The target is a DUF424 domain-containing protein from unclassified Micrarchaeota, possibly a single domain of it, and the binder is an antibody Fv.

The target sequence: MKTTSARSDDMYLKLHEQGKDRVIALCDRELLGGIFKQGQLCLDLKKHRSFYEGELCTEEEAMPKLEGFASINAVGKKSISFLKKAGLLKGLGILIQGVPHAQVYRVKI

The starting design: VH: QVQLQQSGAELMKPGASVKISCKATGYILKYYATAWVKQRPGHGLEWIGEIIAFFDLINYNEKFKGKATFTADTSSNTAYMQLSSLTSEDSAVYYCARLPRYGESGGYWGQGTTLTVSS VL: DIQMTQTTSSLSASLGDRVTISCRASQDVDGEVNWYQQKPDGTVKLLIYYADRLESGVPSRFSGSGSGTDYSLTISNLEQEDIATYFCQQGFSIPDTFGGGTKLEIK

The predicted pose of the binder on its target:
Amino acid sequence: MKTTSARSDDMYLKLHEQGKDRVIALCDRELLGGIFKQGQLCLDLKKHRSFYEGELCTEEEAMPKLEGFASINAVGKKSISFLKKAGLLKGLGILIQGVPHAQVYRVKI
Amino acid sequence: QVQLQQSGAELMKPGASVKISCKATGYILKYYATAWVKQRPGHGLEWIGEIIAFFDLINYNEKFKGKATFTADTSSNTAYMQLSSLTSEDSAVYYCARLPRYGESGGYWGQGTTLTVSS
Amino acid sequence: DIQMTQTTSSLSASLGDRVTISCRASQDVDGEVNWYQQKPDGTVKLLIYYADRLESGVPSRFSGSGSGTDYSLTISNLEQEDIATYFCQQGFSIPDTFGGGTKLEIK
């Protein structure tokens, strides 16, 4: 259980289990509750607060929680950087008002 | 001391299969991508693909799908590449490597494994 | 696939020289370019990661620069031990790809 004290590297991590699928929502701490628009694209973290607002984690704390994921929905530069360091994501995803957003799916072989 | 130690040279006949090992010391292999790279004279370096065992994630270069198969044994900290249906085109030096990710340091290469496929 | 092009396939220089090896990506790779040294015996060593960051234990006479599609490796004060083939590599997009290599010789 994390306190509310600020840590600049923290991300929100929320696990959603849909049957046997583990869906992980990852969001930079400072972005939650924001609304970002660019053209027809809208990233509404106020409307979707309940999907993203979970446990505050550092990268070290988050890594083991990713085990067995079916998909990861990530928002923000810190969350995307984490996934790239973990080898789960290449490129930058989609930018909406300078905020990157990406979906990662496990590809079984 | 980080080290990737590969299995020794192989001489194989066409149609056979071979399995090359890559043992990591100095880090826990399953948390990092282990890449496999082919080098033939005149063809440079070709990335075959990578495995991240912690995520059960394997990425193959499309050119090598069906030729290469990756596995890992986390208890022995060892990654493997199997090459099937060998032809003379598979004669090469094969490296395993941990390549730097994004802005993180730490790139390490095995010593290479020479594979010769001859009739 | 992203093509990485090293237009100079071989380069001859004198001890103490400063040499620059160029690498061009077929699209923007956001600085995710690494440089490797392959010695004649086949051993491969990371020199530079993320375009311009020096790997621990690599002499400071090696440096990297570049952004977008254009990257380079510079070797200052060339030494005999620098005889090798140098490769760039992009890690931005699957598949990872390598430049064709630049063989450096000391005349």

The site spans helices, loops and a short stretch of strand. It offers a hydrophobic patch, including M63, L66, F69 and L88, exposed backbone around G87 and G91, and charges such as E67, K84, K90 and R106. Binder residues are marked HC for the heavy chain or LC for the light chain, and numbering is sequential along each chain. All structures and outcomes here come from computation, not experiment. Each variant is built on the reference, the best design so far.

We begin with G to S at LC position 91, where the glycine hydrogen-bonds through its backbone to target K90. Is this variant predicted to improve on the reference? No, the two are roughly equal. Serine makes the same bond, which needs no particular side chain, and that probably explains the tie. The starting design remains the reference.

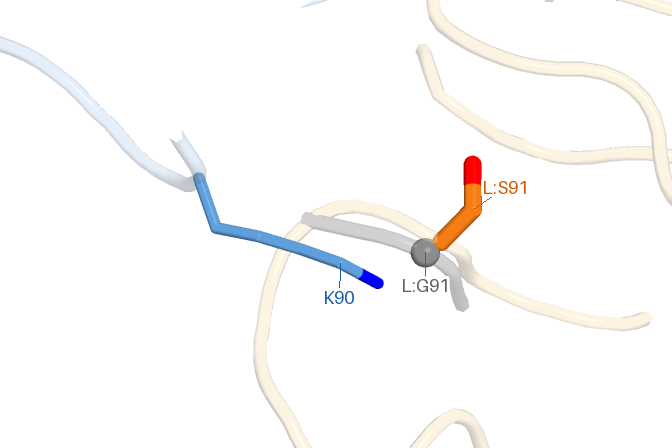
G to S at LC position 91 is shown beside target K90, with the old side chain gray, the new one orange and the target's residues blue. Dashes in these pictures mark polar contacts in a single prediction; only those that persist from model to model count as bonds in the text.

HC F55 rests against target M63, L66, F69 and L88, and its backbone hydrogen-bonds to R106. In predicted binding, is F to L at HC position 55 an improvement or a regression? A large regression. The antibody can no longer be placed reliably on the target. Leucine is still hydrophobic, so the patch seems to need more than that, perhaps the breadth of an aromatic ring.

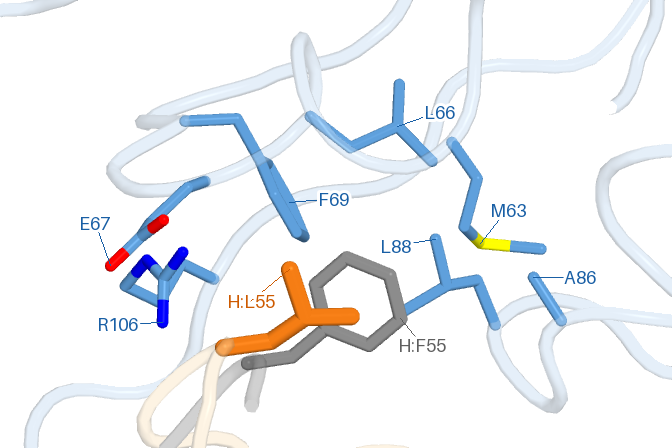
F to L at HC position 55 is shown among target M63, L66, F69 and L88.

LC D96 forms a salt bridge with target K90. Would D to Y at LC position 96 hurt how the binder sticks? Yes, it is predicted to hurt. Tyrosine hydrogen-bonds to the lysine but cannot balance its charge. LC G91 also loses its bond to that lysine, and LC F92 loses its hold on target G91, suggesting that the salt bridge steadies the whole loop.

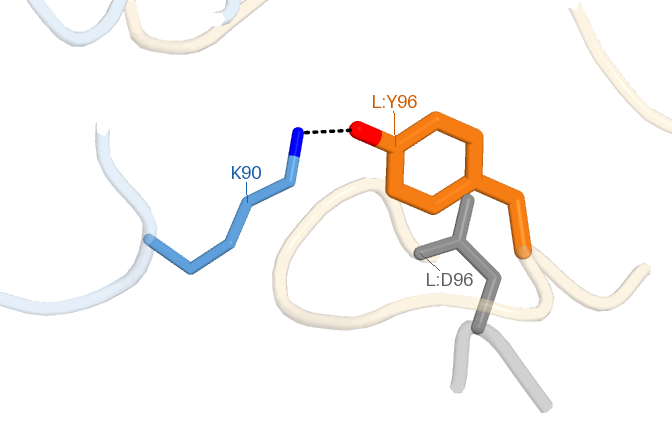
D to Y at LC position 96 is shown beside target K90.

Now take I to V at HC position 52 with S to A at HC position 105. The isoleucine lies against target G87, while the serine has no lasting contact. Should we expect an improvement? No, a large step backward, with no convincing bound arrangement. Valine may be too short to reach the glycine, but either change could be responsible.

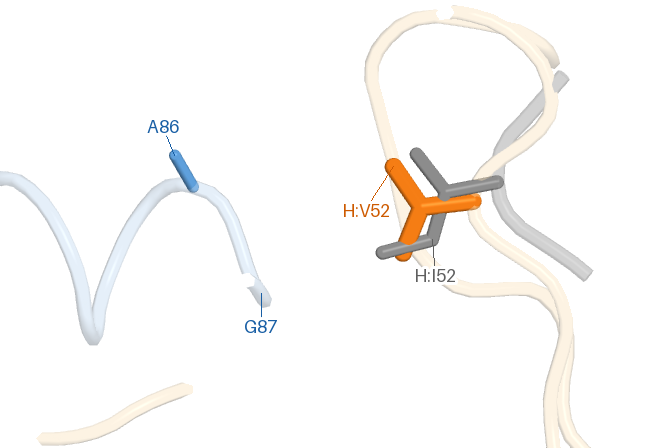
I to V at HC position 52 is shown near target A86 and G87.

Consider F to Y at HC position 55, Y to L at HC position 102, and F to Y at LC position 92. The original rings touch, respectively, the target's hydrophobic patch, its S81 and K84, and its G91, where the backbones also hydrogen-bond. Does predicted binding improve or regress? It regresses sharply. No dependable complex emerges, so contacts cannot tell us which change is to blame.

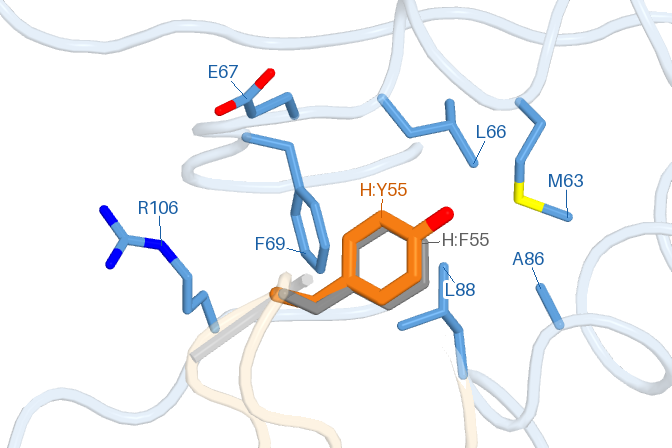
F to Y at HC position 55 is shown with target M63, L66, F69 and L88.

Would F to Y at HC position 55, on that same patch, hurt by itself? Yes, it is predicted to hurt, though less than the combination does. Tyrosine keeps the hydrophobic contacts, and HC L57 now meets target L88, but the backbone bond to target R106 disappears. The hydroxyl may sit poorly in these nonpolar surroundings and shift the loop.

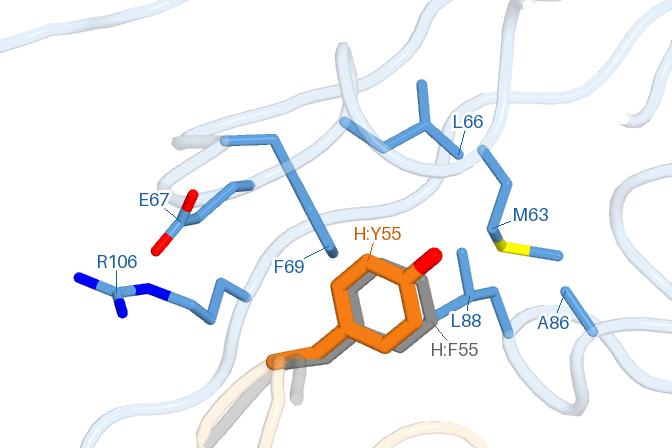
F to Y at HC position 55 is shown with target L66, F69, L88 and R106.

Suppose we pair F to R at HC position 54 with F to W at HC position 55. The first phenylalanine leans on target P64 and E67, and the second covers the patch. Is this predicted to beat the reference? Yes, it is an improvement, and it becomes the new reference. HC R54 forms a salt bridge with target E67 and touches M63. HC W55 contacts target M63, L66, E67 and L88, keeps the R106 bond and hydrogen-bonds to the A86 backbone, although LC G91 lets go of target K90. Matching the glutamate's charge plausibly helps, but so might the larger ring.

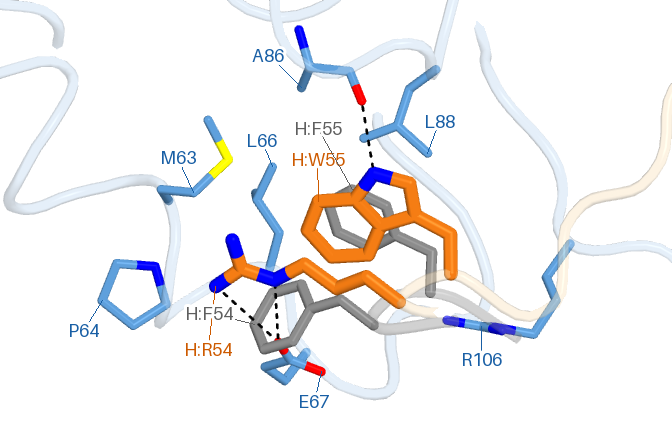
F to R at HC position 54 and F to W at HC position 55 are shown with target M63, E67, A86 and L88.

From there, take W to F at HC position 55, L to Y at HC position 57, and S to Q at LC position 93. The tryptophan holds the contacts just described, the leucine only grazes target G87 and L88, and the serine grazes target K90. Is the prediction an improvement or a regression? An improvement, and all three changes enter the reference. HC Y57 lies against target F69, L88, V104 and R106 and hydrogen-bonds to the L88 backbone. HC F55 stays on the patch without tryptophan's hydrogen bonds, HC R54 settles against target E67, and LC Q93 remains marginal. The tyrosine's wider coverage is the likeliest explanation, though this variant does not isolate it.

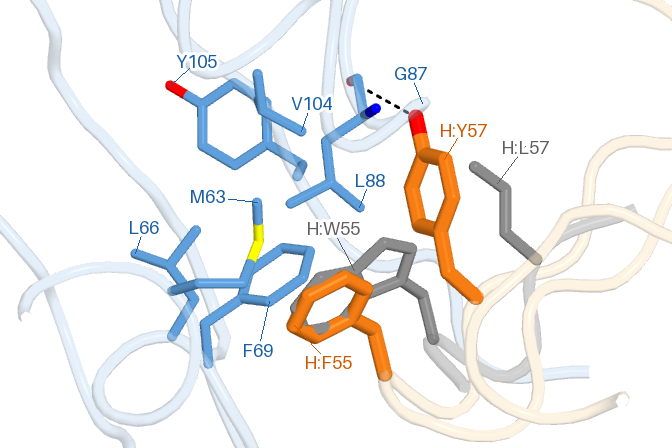
W to F at HC position 55 and L to Y at HC position 57 are shown with target L66, F69, L88 and V104.

HC E50 just brushes target K90, and HC Y102 rests on target S81 and K84. Would E to R at HC position 50 with Y to F at HC position 102 hurt binding? No, little effect is predicted, and the reference stands. Arginine hydrogen-bonds to the target G87 backbone, and LC G91 regains target K90, while phenylalanine keeps only K84. Gains and losses may cancel.

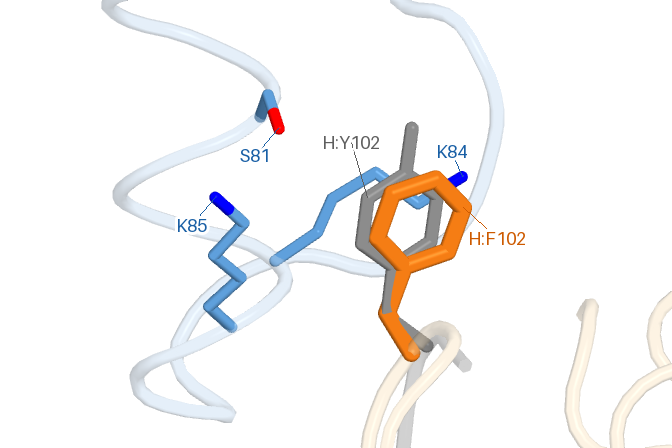
Y to F at HC position 102 is shown beside target S81, K84 and K85.

LC F92 lies against target G91 and L92, sharing a backbone hydrogen bond with the glycine, while LC D96 pairs with target K90. Is F to L at LC position 92 with D to P at LC position 96 a predicted improvement? No, it is a long step backward, and the binder's placement becomes uncertain. Proline removes the charge and constrains the backbone, which could disrupt this loop, though losing the ring may also matter.

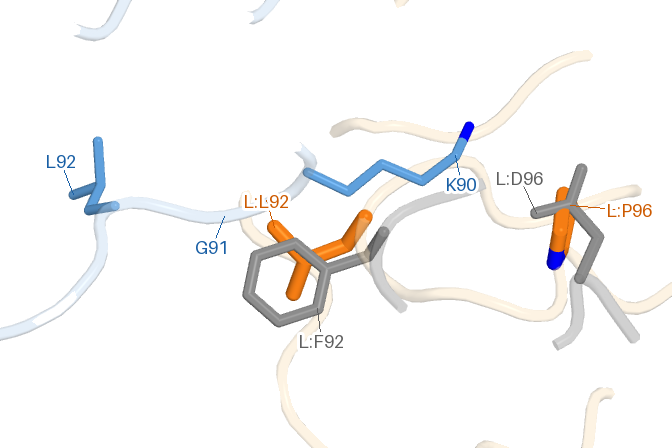
F to L at LC position 92 and D to P at LC position 96 are shown with target K90, G91 and L92.

LC I94 also sits against target K90. Does I to V at LC position 94 raise or lower predicted binding? Neither, it performs on par, and the reference keeps isoleucine. Valine still reaches the lysine, so the extra carbon seems dispensable.

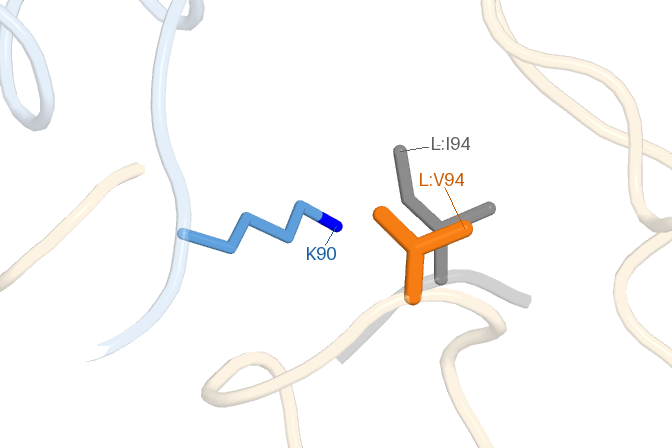
I to V at LC position 94 is shown next to target K90.

HC Y57 spans target F69, L88, V104 and R106, and HC R101 touches target G87. Would Y to N at HC position 57 with R to Y at HC position 101 weaken the hold? Yes, it is predicted to. Of those partners, asparagine keeps only L88, though both it and HC I58 bond to the target V107 backbone. HC Y101 covers target K85, A86 and G87. These gains apparently cannot replace the ring at HC position 57, but the two changes are not separated.

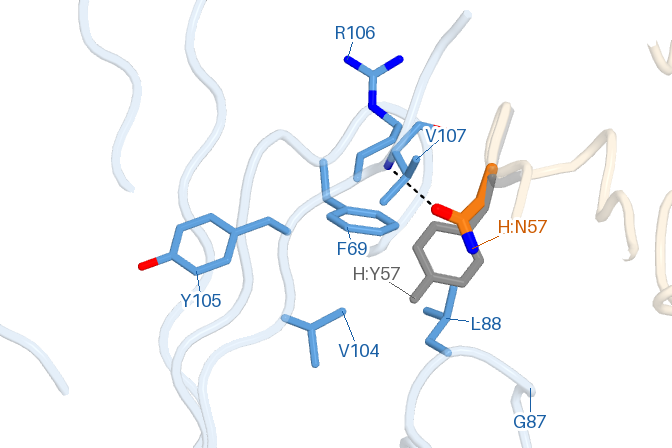
Y to N at HC position 57 is shown with target F69, L88, V104, R106 and V107.

HC D56 makes a salt bridge with target R106. Is D to S at HC position 56, together with R to G at HC position 101, beside target G87, expected to improve matters? No, it is roughly equal, and neither change is kept. Serine scarcely reaches target R106 and I109, glycine makes no lasting contact, and HC Y102 picks up target K85. Neither original side chain seems essential, perhaps because water competes well for these charges.

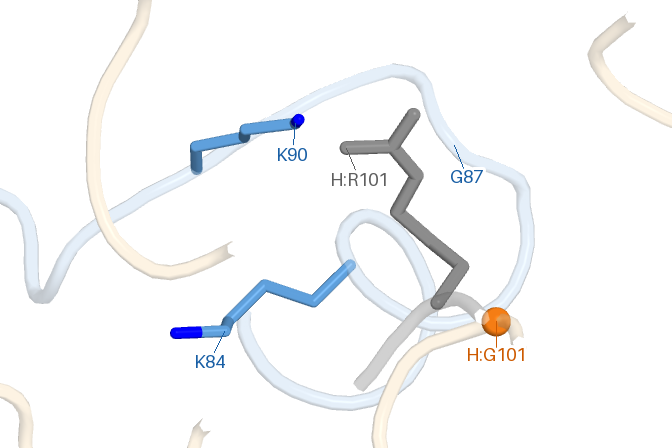
R to G at HC position 101 is shown with target K84, G87 and K90.

Now take R to K at HC position 54, the partner of target E67, with Y to E at HC position 102, which rests on target S81 and K84. In modelled binding, is that an improvement or a regression? A regression. Lysine touches target E67 without the salt bridge. Glutamate bridges to target K84, hydrogen-bonds to S81 and touches K85, while HC Y57 and HC N59 gain bonds to target K108. Losing the arginine's pairing, the aromatic ring or both seems to outweigh these new polar contacts.

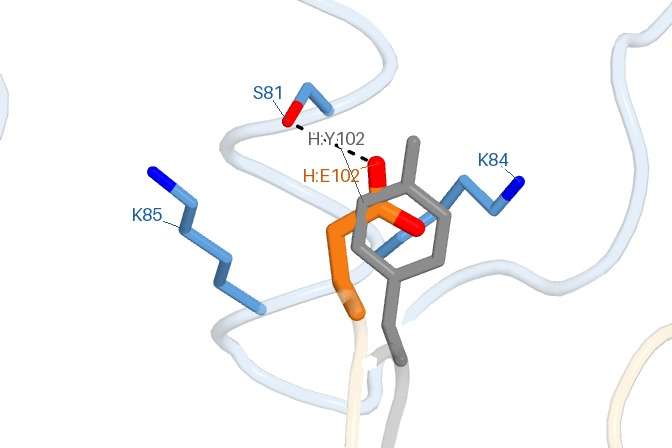
Y to E at HC position 102 is shown beside target S81, K84 and K85.

HC L29 has no sustained contact with the target. Would L to F at HC position 29 hurt binding? No, it is actually predicted to help, and this variant becomes the reference. Phenylalanine makes no steady contact either, so direct contacts do not explain the gain. It might support the neighbouring loops from within, but that is conjecture.

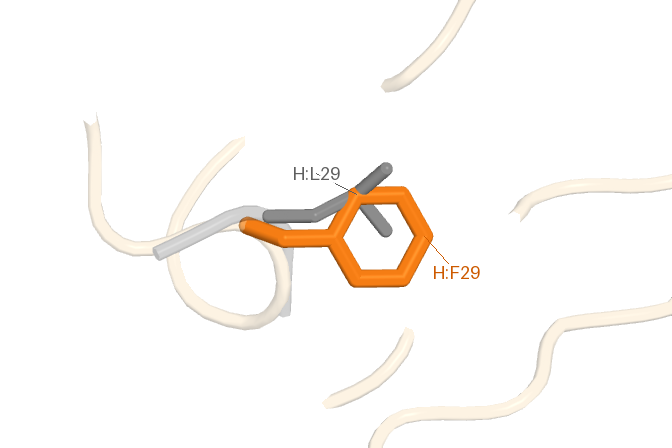
L to F at HC position 29 is shown with no target residue close enough to draw.

In this reference, HC Y57 also touches and hydrogen-bonds to target K108, and HC Y102 still rests on target S81 and K84. Is Y to S at HC position 57 with Y to N at HC position 102 a predicted improvement? No, it is a large step backward. Serine hardly reaches target L88, while asparagine keeps K84 and bonds to the S81 backbone. HC R101 slips off target K85 and A86, although HC F55 and HC I58 gain contacts. The lost aromatic surface, especially at HC position 57, is the probable cause.

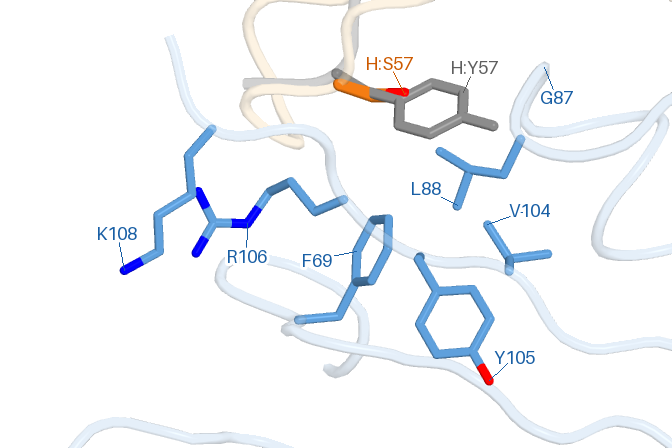
Y to S at HC position 57 is shown with target F69, L88, V104, R106 and K108.

What about E to W at HC position 50, where glutamate only skims target K90: does predicted binding improve or regress? It regresses. Tryptophan presses against that lysine and bonds to the target G87 backbone, and HC F55 and HC Y102 gain contacts. However, HC Y57 loses target R106, and HC R101 loses target K85 and A86. The bulky ring may displace its neighbours in a way that flexible arginine does not.

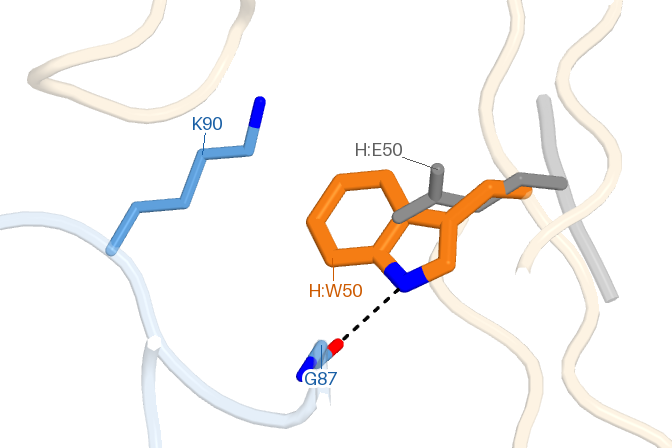
E to W at HC position 50 is shown near target G87 and K90.

The best design overall therefore carries L to F at HC position 29, F to R at HC position 54, L to Y at HC position 57, and S to Q at LC position 93. It is predicted to bind far better than the starting design, with a confidently modelled interface.

Its sequence: VH: QVQLQQSGAELMKPGASVKISCKATGYIFKYYATAWVKQRPGHGLEWIGEIIARFDYINYNEKFKGKATFTADTSSNTAYMQLSSLTSEDSAVYYCARLPRYGESGGYWGQGTTLTVSS VL: DIQMTQTTSSLSASLGDRVTISCRASQDVDGEVNWYQQKPDGTVKLLIYYADRLESGVPSRFSGSGSGTDYSLTISNLEQEDIATYFCQQGFQIPDTFGGGTKLEIK

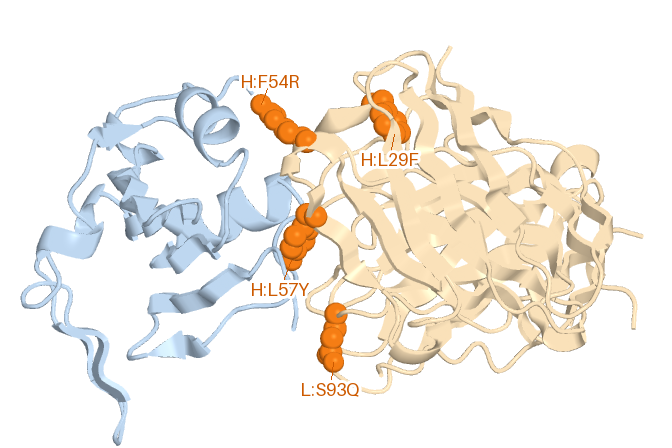
The whole final complex is shown with the target pale blue, the binder pale orange and the side chains that differ from the start as orange spheres.

So what does this target want from a binder? The predictions favor aromatic coverage of its hydrophobic patch, with phenylalanine at HC position 55, where tryptophan also appears acceptable, and tyrosine at HC position 57. Around that core they favor complementary charges: arginine at HC position 54 for target E67, and aspartate at LC position 96 for target K90. Away from the interface, they prefer phenylalanine at HC position 29. The best design also keeps HC I52 against target G87, rings at HC position 102 and LC position 92, and LC E32 paired with target K84, though none of these is tested alone.

The predictions argue against leucine or tyrosine at HC position 55, losing the acid at LC position 96, and tryptophan at HC position 50. Variants with small polar residues at HC position 57 also fare poorly, and on this surface new hydrogen bonds seem a weak substitute for a well-seated ring.